# Side-chain changes in a minibinder for a pig CARD domain

The starting design was a helical minibinder of 69 residues, set against the CARD domain of a putative inhibitor of apoptosis from pig (Sus scrofa).

Target sequence: EPPNDLSLIRKNRMALFQHLTCVLPILDSLLIARVISEQEHDVIKQKTQTSLQARELIDIILVKGNYAATIFKNSLQEIDPMLYKHLFVQQ

Starting binder: MEEFVSEEVFSEGVREIKELNKRLEKAKSKEEIRRLFREYVEKTRELYPGMSFEKTVRILGRYYMRKLR

Nothing was tested at the bench: all structures and effects on binding are a model's predictions.

The binder's first helix lay against the target's Thr21, Cys22, Met82 and His86, while its third ran from Pro81 past Glu78 and Ile79 to Leu24, Pro25 and Asp28. Its N-terminal loop reached the target's Lys85 and Gln90, and the loop before the third helix rested near Pro81 and Met82. Each candidate altered the current lead, initially this design, so every replaced residue below is the binder's.

1. The first candidate put tyrosine in place of Lys18, a first-helix residue resting against the target's Thr21. With this change included, the binder was predicted to underperform the current lead badly. No reliable bound arrangement emerged, perhaps because a broad ring cannot fit where a flexible lysine can.

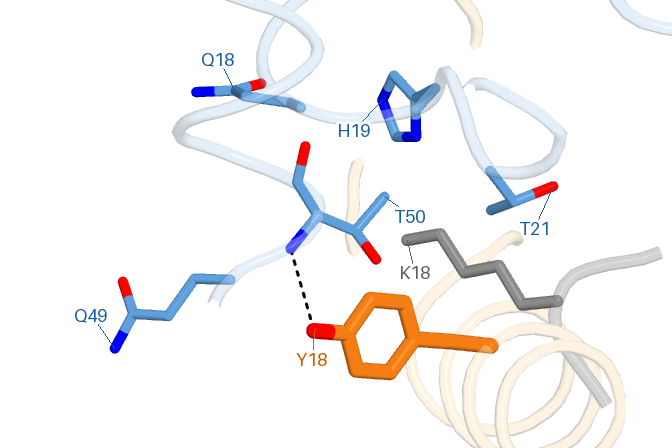
Tyrosine in place of Lys18 near the target's Gln18, His19, Thr21 and Thr50, with the old side chain gray, the new one orange and target residues blue. Throughout, dashed lines are the polar contacts of just the one model drawn; the description keeps to bonds found in a majority of the models.

2. Valine in place of Ile17, which touched the target's Cys22, came with phenylalanine in place of Met51, a loop residue against the target's Pro81 and Lys85. As a result, predicted affinity was neither gained nor lost, and the pair was left behind. Val17 met the target's Asp80, Phe51 added its Met82, and the binder's Asn21 lost a hydrogen bond to Thr21. Gains and losses may have cancelled.

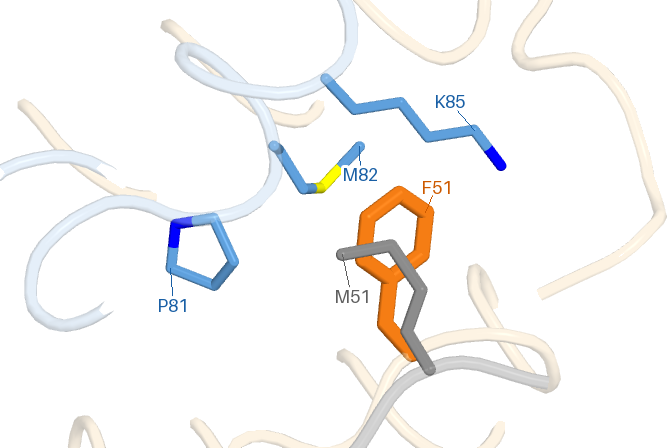
Phenylalanine in place of Met51, with the target's Pro81, Met82 and Lys85.

3. Asparagine went in place of Arg66, whose side chain formed a salt bridge from the third helix to the target's Asp28. Against the current lead, this variant roughly tied on computed affinity and was not kept. Asn66 made no lasting contact, suggesting that the bridge contributed little in this design.

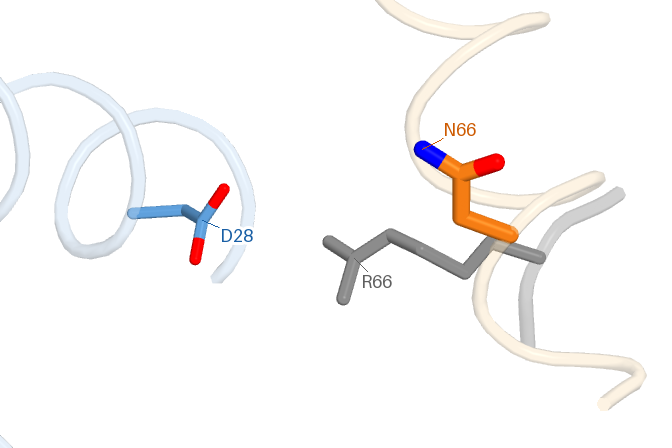
Asparagine in place of Arg66, with the target's Asp28.

4. This candidate had aspartate in place of Glu3, whose backbone hydrogen-bonded to the target's Lys85, and glutamate in place of Tyr40, which grazed its Met82 from the second helix. Together they probably impaired binding, by the model's estimate. Asp3 only brushed the target and Glu40 held no contact. The binder shifted, losing Val5's bond to the target's Gln90 and Tyr48's contact with its Met82, though neither change can be blamed alone.

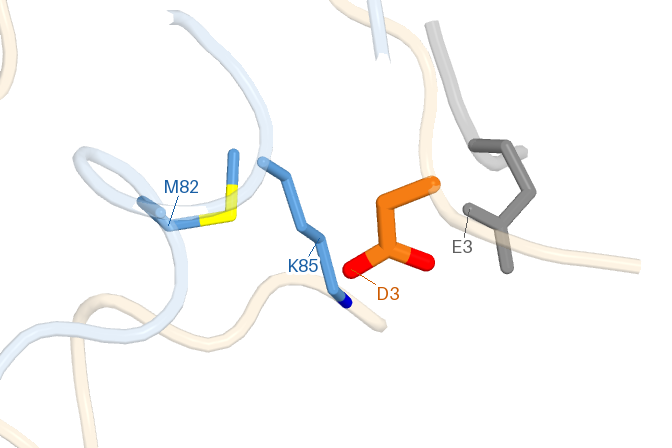
Aspartate in place of Glu3 near the target's Met82 and Lys85, with the old binder overlaid on the new pose.

5. Next came arginine in place of Tyr63, a third-helix residue lying on the target's Leu24, Pro25 and Asp28. The model suggested that this left affinity far lower than before, and it found no convincing placement. Despite the nearby aspartate, a charged chain probably made a poor substitute for a ring on leucine and proline.

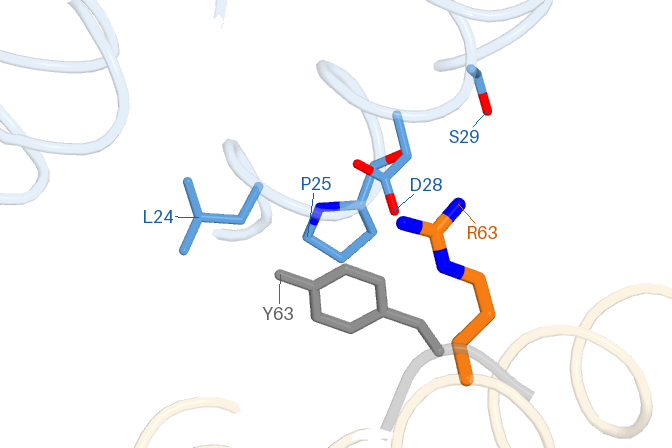
Arginine in place of Tyr63, overlaid on the earlier pose by the target's Leu24, Pro25 and Asp28.

6. Methionine in place of Phe10, which contacted the target's Met82 and His86, was paired with histidine in place of Tyr48, also on Met82. With both included, the binder was expected to fall far short of the current lead. Its position became uncertain. Either change could have weakened the nonpolar cover around that methionine.

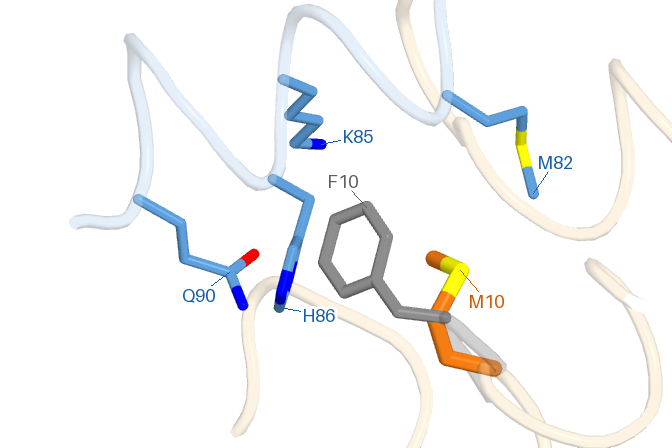
Methionine in place of Phe10, overlaid on the earlier pose by the target's Met82, Lys85, His86 and Gln90.

7. Phenylalanine went in place of Tyr48, the loop residue against the target's Met82. Predicted affinity rose as a result, and this became the current lead. Phe48 kept the same contact, so the contacts alone do not explain the gain, although a ring without a hydroxyl may suit a greasy neighbor better.

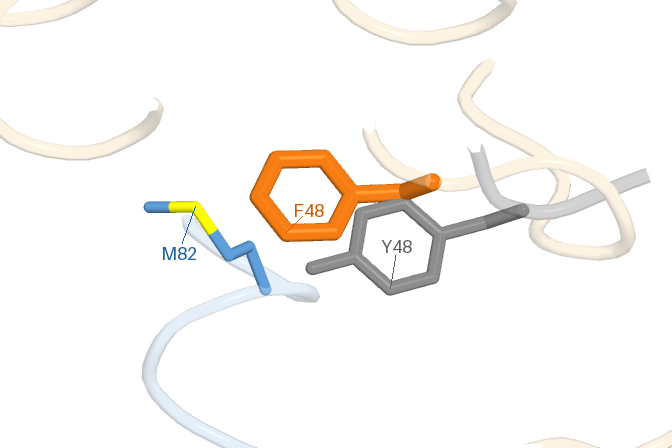
Phenylalanine in place of Tyr48, with the target's Met82.

8. Two third-helix changes came together: serine in place of Ile59, which touched the target's Glu78 and Ile79, and valine in place of Gly61, which had no regular partner. The variant won on computed affinity and became the current lead, retaining Phe48. Ser59 hydrogen-bonded to the backbone of the target's Ile79, and the binder's Asn21 moved its hydrogen bond from Thr21 to Thr50 on the target. Val61 made no steady contact but might have firmed up the helix, so the credit cannot be divided.

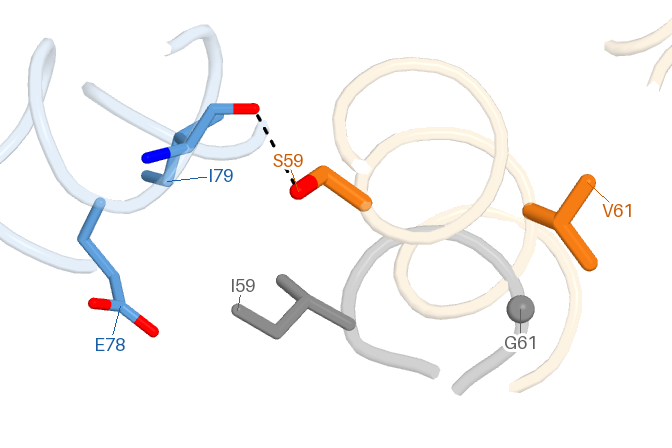
Serine in place of Ile59 and valine in place of Gly61, with the target's Glu78 and Ile79 and the old binder overlaid on the new pose.

9. Lysine was put in place of Ser11, a first-helix position with no consistent target contact. This probably made no difference to binding, the model indicated, and the current lead stayed. Lys11 found no partner either, which may explain the tolerance.

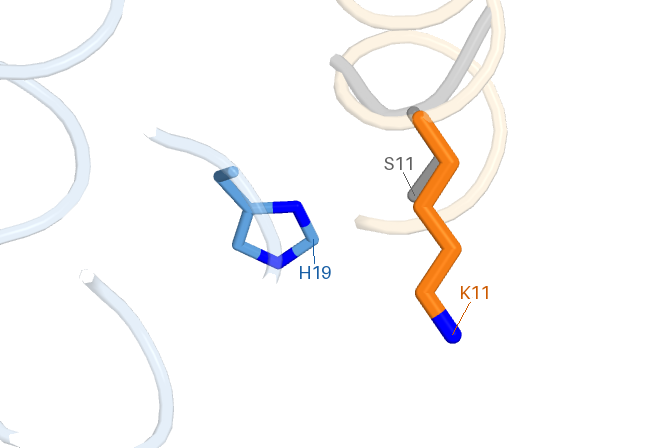
Lysine in place of Ser11, with the target's His19.

10. Tyrosine in place of Lys18 was tried on the current lead, where the lysine touched the target's Thr21 and hydrogen-bonded to the backbone of its Gln18. The model put affinity far lower than before. Again there was no dependable pose, consistent with a ring fitting poorly here.

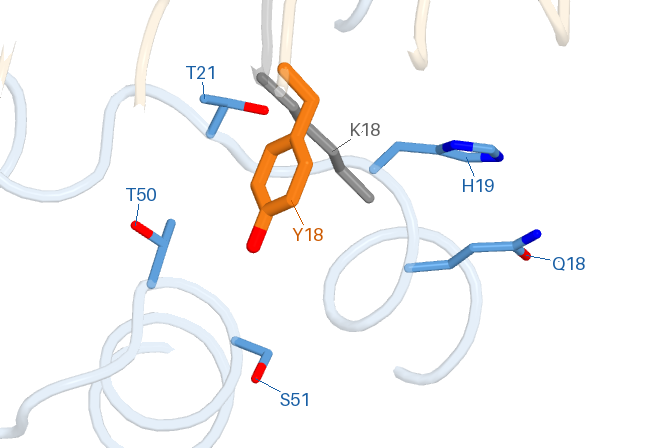
Tyrosine in place of Lys18, overlaid on the earlier pose by the target's Gln18, His19, Thr21 and Thr50.

11. Arginine in place of Glu7, a first-helix residue hydrogen-bonded to the target's His86, accompanied leucine in place of Ser59, bonded to the backbone of its Ile79. Carrying both, the binder was predicted to trail the current lead by a wide margin. The model could not settle on a complex. Leucine cannot make serine's side-chain bond and arginine reverses glutamate's charge, so either could have been responsible.

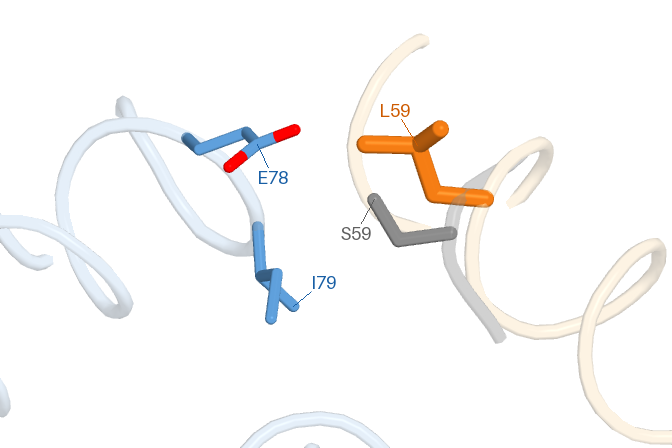
Leucine in place of Ser59, with the target's Glu78 and Ile79.

12. Methionine went in place of Tyr63, which now lay on the target's Leu24 and Pro25. As a result, much of the predicted affinity was lost. Met63 touched the target's Pro25 and Ile79 but left Leu24, and the first helix gave up contacts with the target's Gln18 and Thr21. Being nonpolar was apparently not enough without the ring's shape.

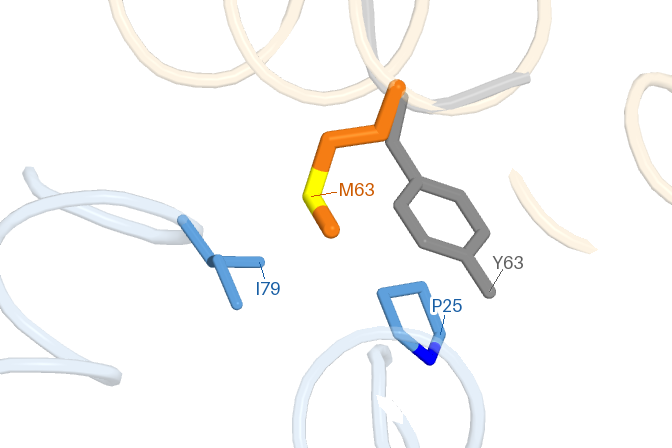
Methionine in place of Tyr63 near the target's Pro25 and Ile79, with the old binder overlaid on the new pose.

13. This candidate carried tyrosine in place of Arg66, still salt-bridged to the target's Asp28. Against the current lead, it lost heavily on computed affinity. Tyr66 found no steady partner, and the binder's Asn21 let go of the target's Thr21 and Thr50. Since asparagine had been tolerated earlier, the ring may have unsettled the fit, or the bridge may have mattered more in this lead.

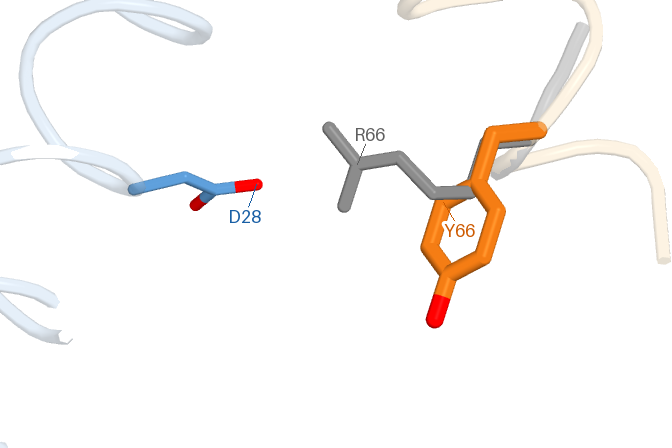
Tyrosine in place of Arg66, with the target's Asp28.

14. Lysine went in place of Thr56, a third-helix residue that now touched and hydrogen-bonded to the target's Asp80. The prediction was that this probably impaired binding severely. No trustworthy pose remained. Opposite charges might have attracted, but lysine was perhaps too long for the space.

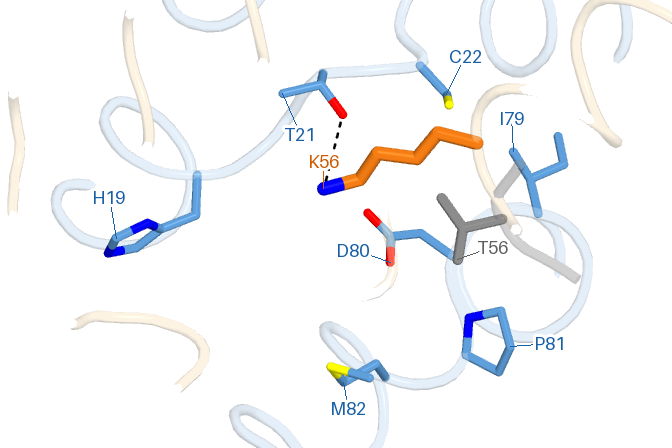
Lysine in place of Thr56, with the target's Cys22, Ile79, Asp80 and Met82.

15. Glutamate was placed at Tyr63, the ring on the target's Leu24 and Pro25. The model suggested that affinity ended up far below its previous level, with no clear docking position. As with arginine and methionine, the missing ring was the likely cause, and repulsion from the target's Asp28 may have added to it.

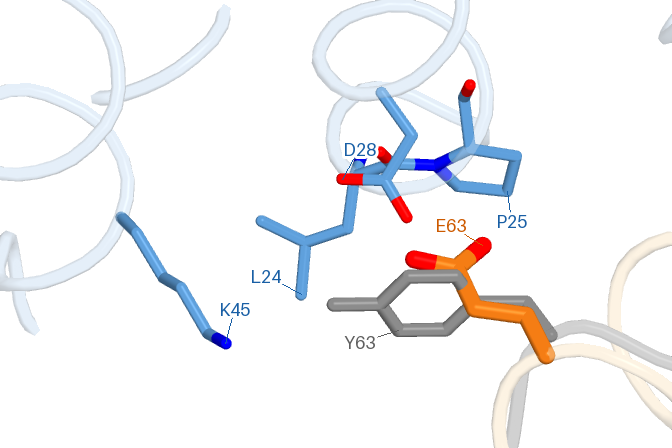
Glutamate in place of Tyr63, overlaid on the earlier pose by the target's Leu24, Pro25, Asp28 and Lys45.

16. Next was lysine in place of Leu60, which rested on the target's Cys22 from the third helix. As long as it was included, the binder was expected to do far worse than the current lead. The complex was poorly defined, plausibly because a charge had entered a nonpolar contact.

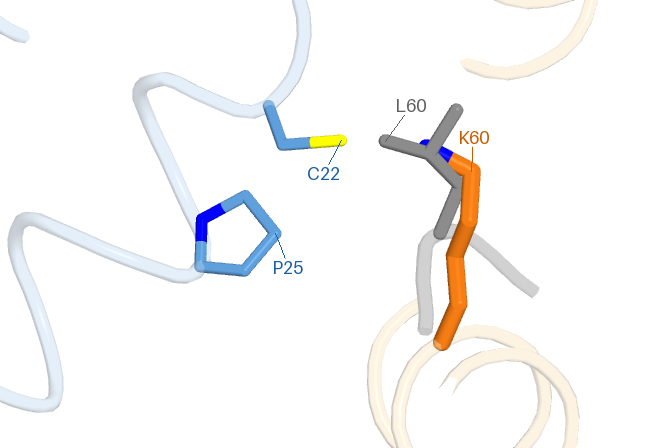
Lysine in place of Leu60, overlaid on the earlier pose by the target's Cys22 and Pro25.

17. Leucine in place of Val5, which skimmed the target's Met82 and Gln90, came with glutamine in place of Thr56, bonded to its Asp80. Predicted affinity fell as a result. Leu5 held no contact, whereas Gln56 hydrogen-bonded to the target's Thr21, Asp80 and Met82 backbone and pressed on Cys22 and Pro81. Those extra contacts may have reflected crowding, although the leucine could also have cost something.

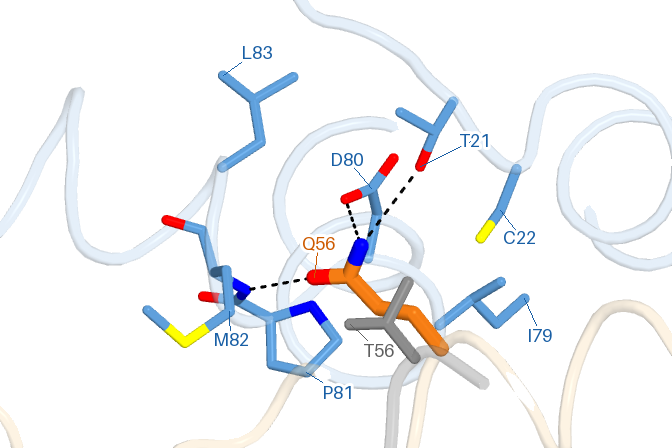
Glutamine in place of Thr56, with the target's Thr21, Cys22, Asp80, Pro81 and Met82.

18. Asparagine went in place of Val14, a first-helix residue against the target's His19. This variant beat the current lead on computed affinity and replaced it. Asn14 hydrogen-bonded to both the side chain and backbone of that histidine, which the binder's Lys18 now touched too. A short amide likely satisfied polar groups that valine could only cover.

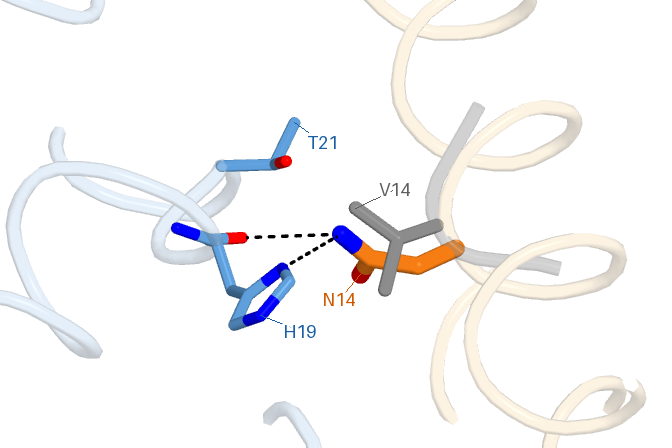
Asparagine in place of Val14, with the target's His19 and Thr21.

19. Arginine in place of Thr56, the partner of the target's Asp80, was combined with serine in place of Lys67, which sat near a like charge on the target's Lys45. In the model, the pair probably impaired binding greatly. Arg56 formed a salt bridge with the target's Asp80 and bonded to its His19 backbone, while Ser67 made no steady contact. The binder's Val5 and Lys18 lost their bonds to the target's Gln90 and Gln18. Crowding at position 56 would fit the lysine and glutamine results, though serine's role was not isolated.

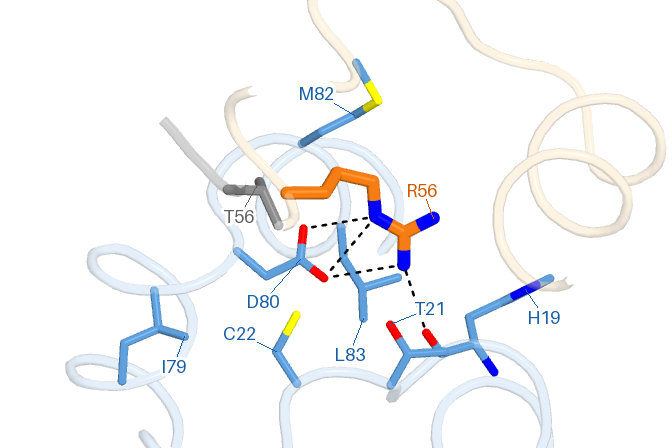
Arginine in place of Thr56, with the target's His19, Thr21, Asp80 and Met82.

The best design was candidate 18, carrying Asn14, Phe48, Ser59 and Val61. It was predicted to bind far better than the start, with a confidently modelled interface.

Final binder: MEEFVSEEVFSEGNREIKELNKRLEKAKSKEEIRRLFREYVEKTRELFPGMSFEKTVRSLVRYYMRKLR

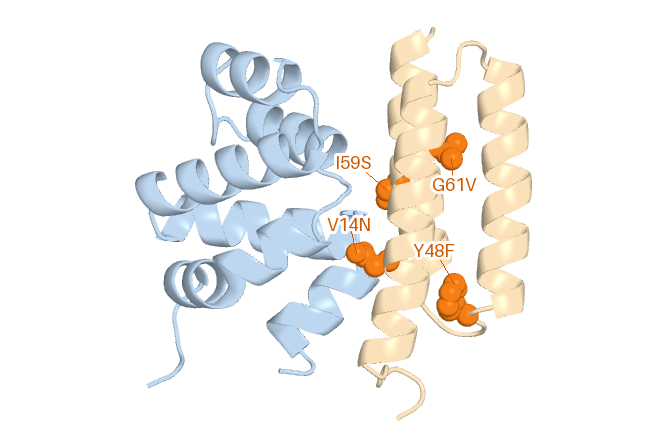
The whole final complex, with the target pale blue, the binder pale orange and the side chains that differ from the start as orange spheres.

For this target, the predictions favor nonpolar cover combined with short hydrogen-bonding side chains. The cover comes from the binder's Tyr63 on the target's Leu24 and Pro25, Leu60 on its Cys22, and Phe10, Met51 and Phe53 around its Met82, with phenylalanine preferred to tyrosine at binder position 48. The favored polar residues are Asn14 for the target's His19, Thr56 for its Asp80, Lys18 for its Gln18 backbone and Ser59 for its Ile79 backbone, the last gained only alongside Val61.

The predictions argue against losing the ring at binder position 63, placing a charge at 60, lengthening the side chain at 56, or putting tyrosine at 18 or 66. Extra contacts, even a new salt bridge, did not by themselves improve predicted binding.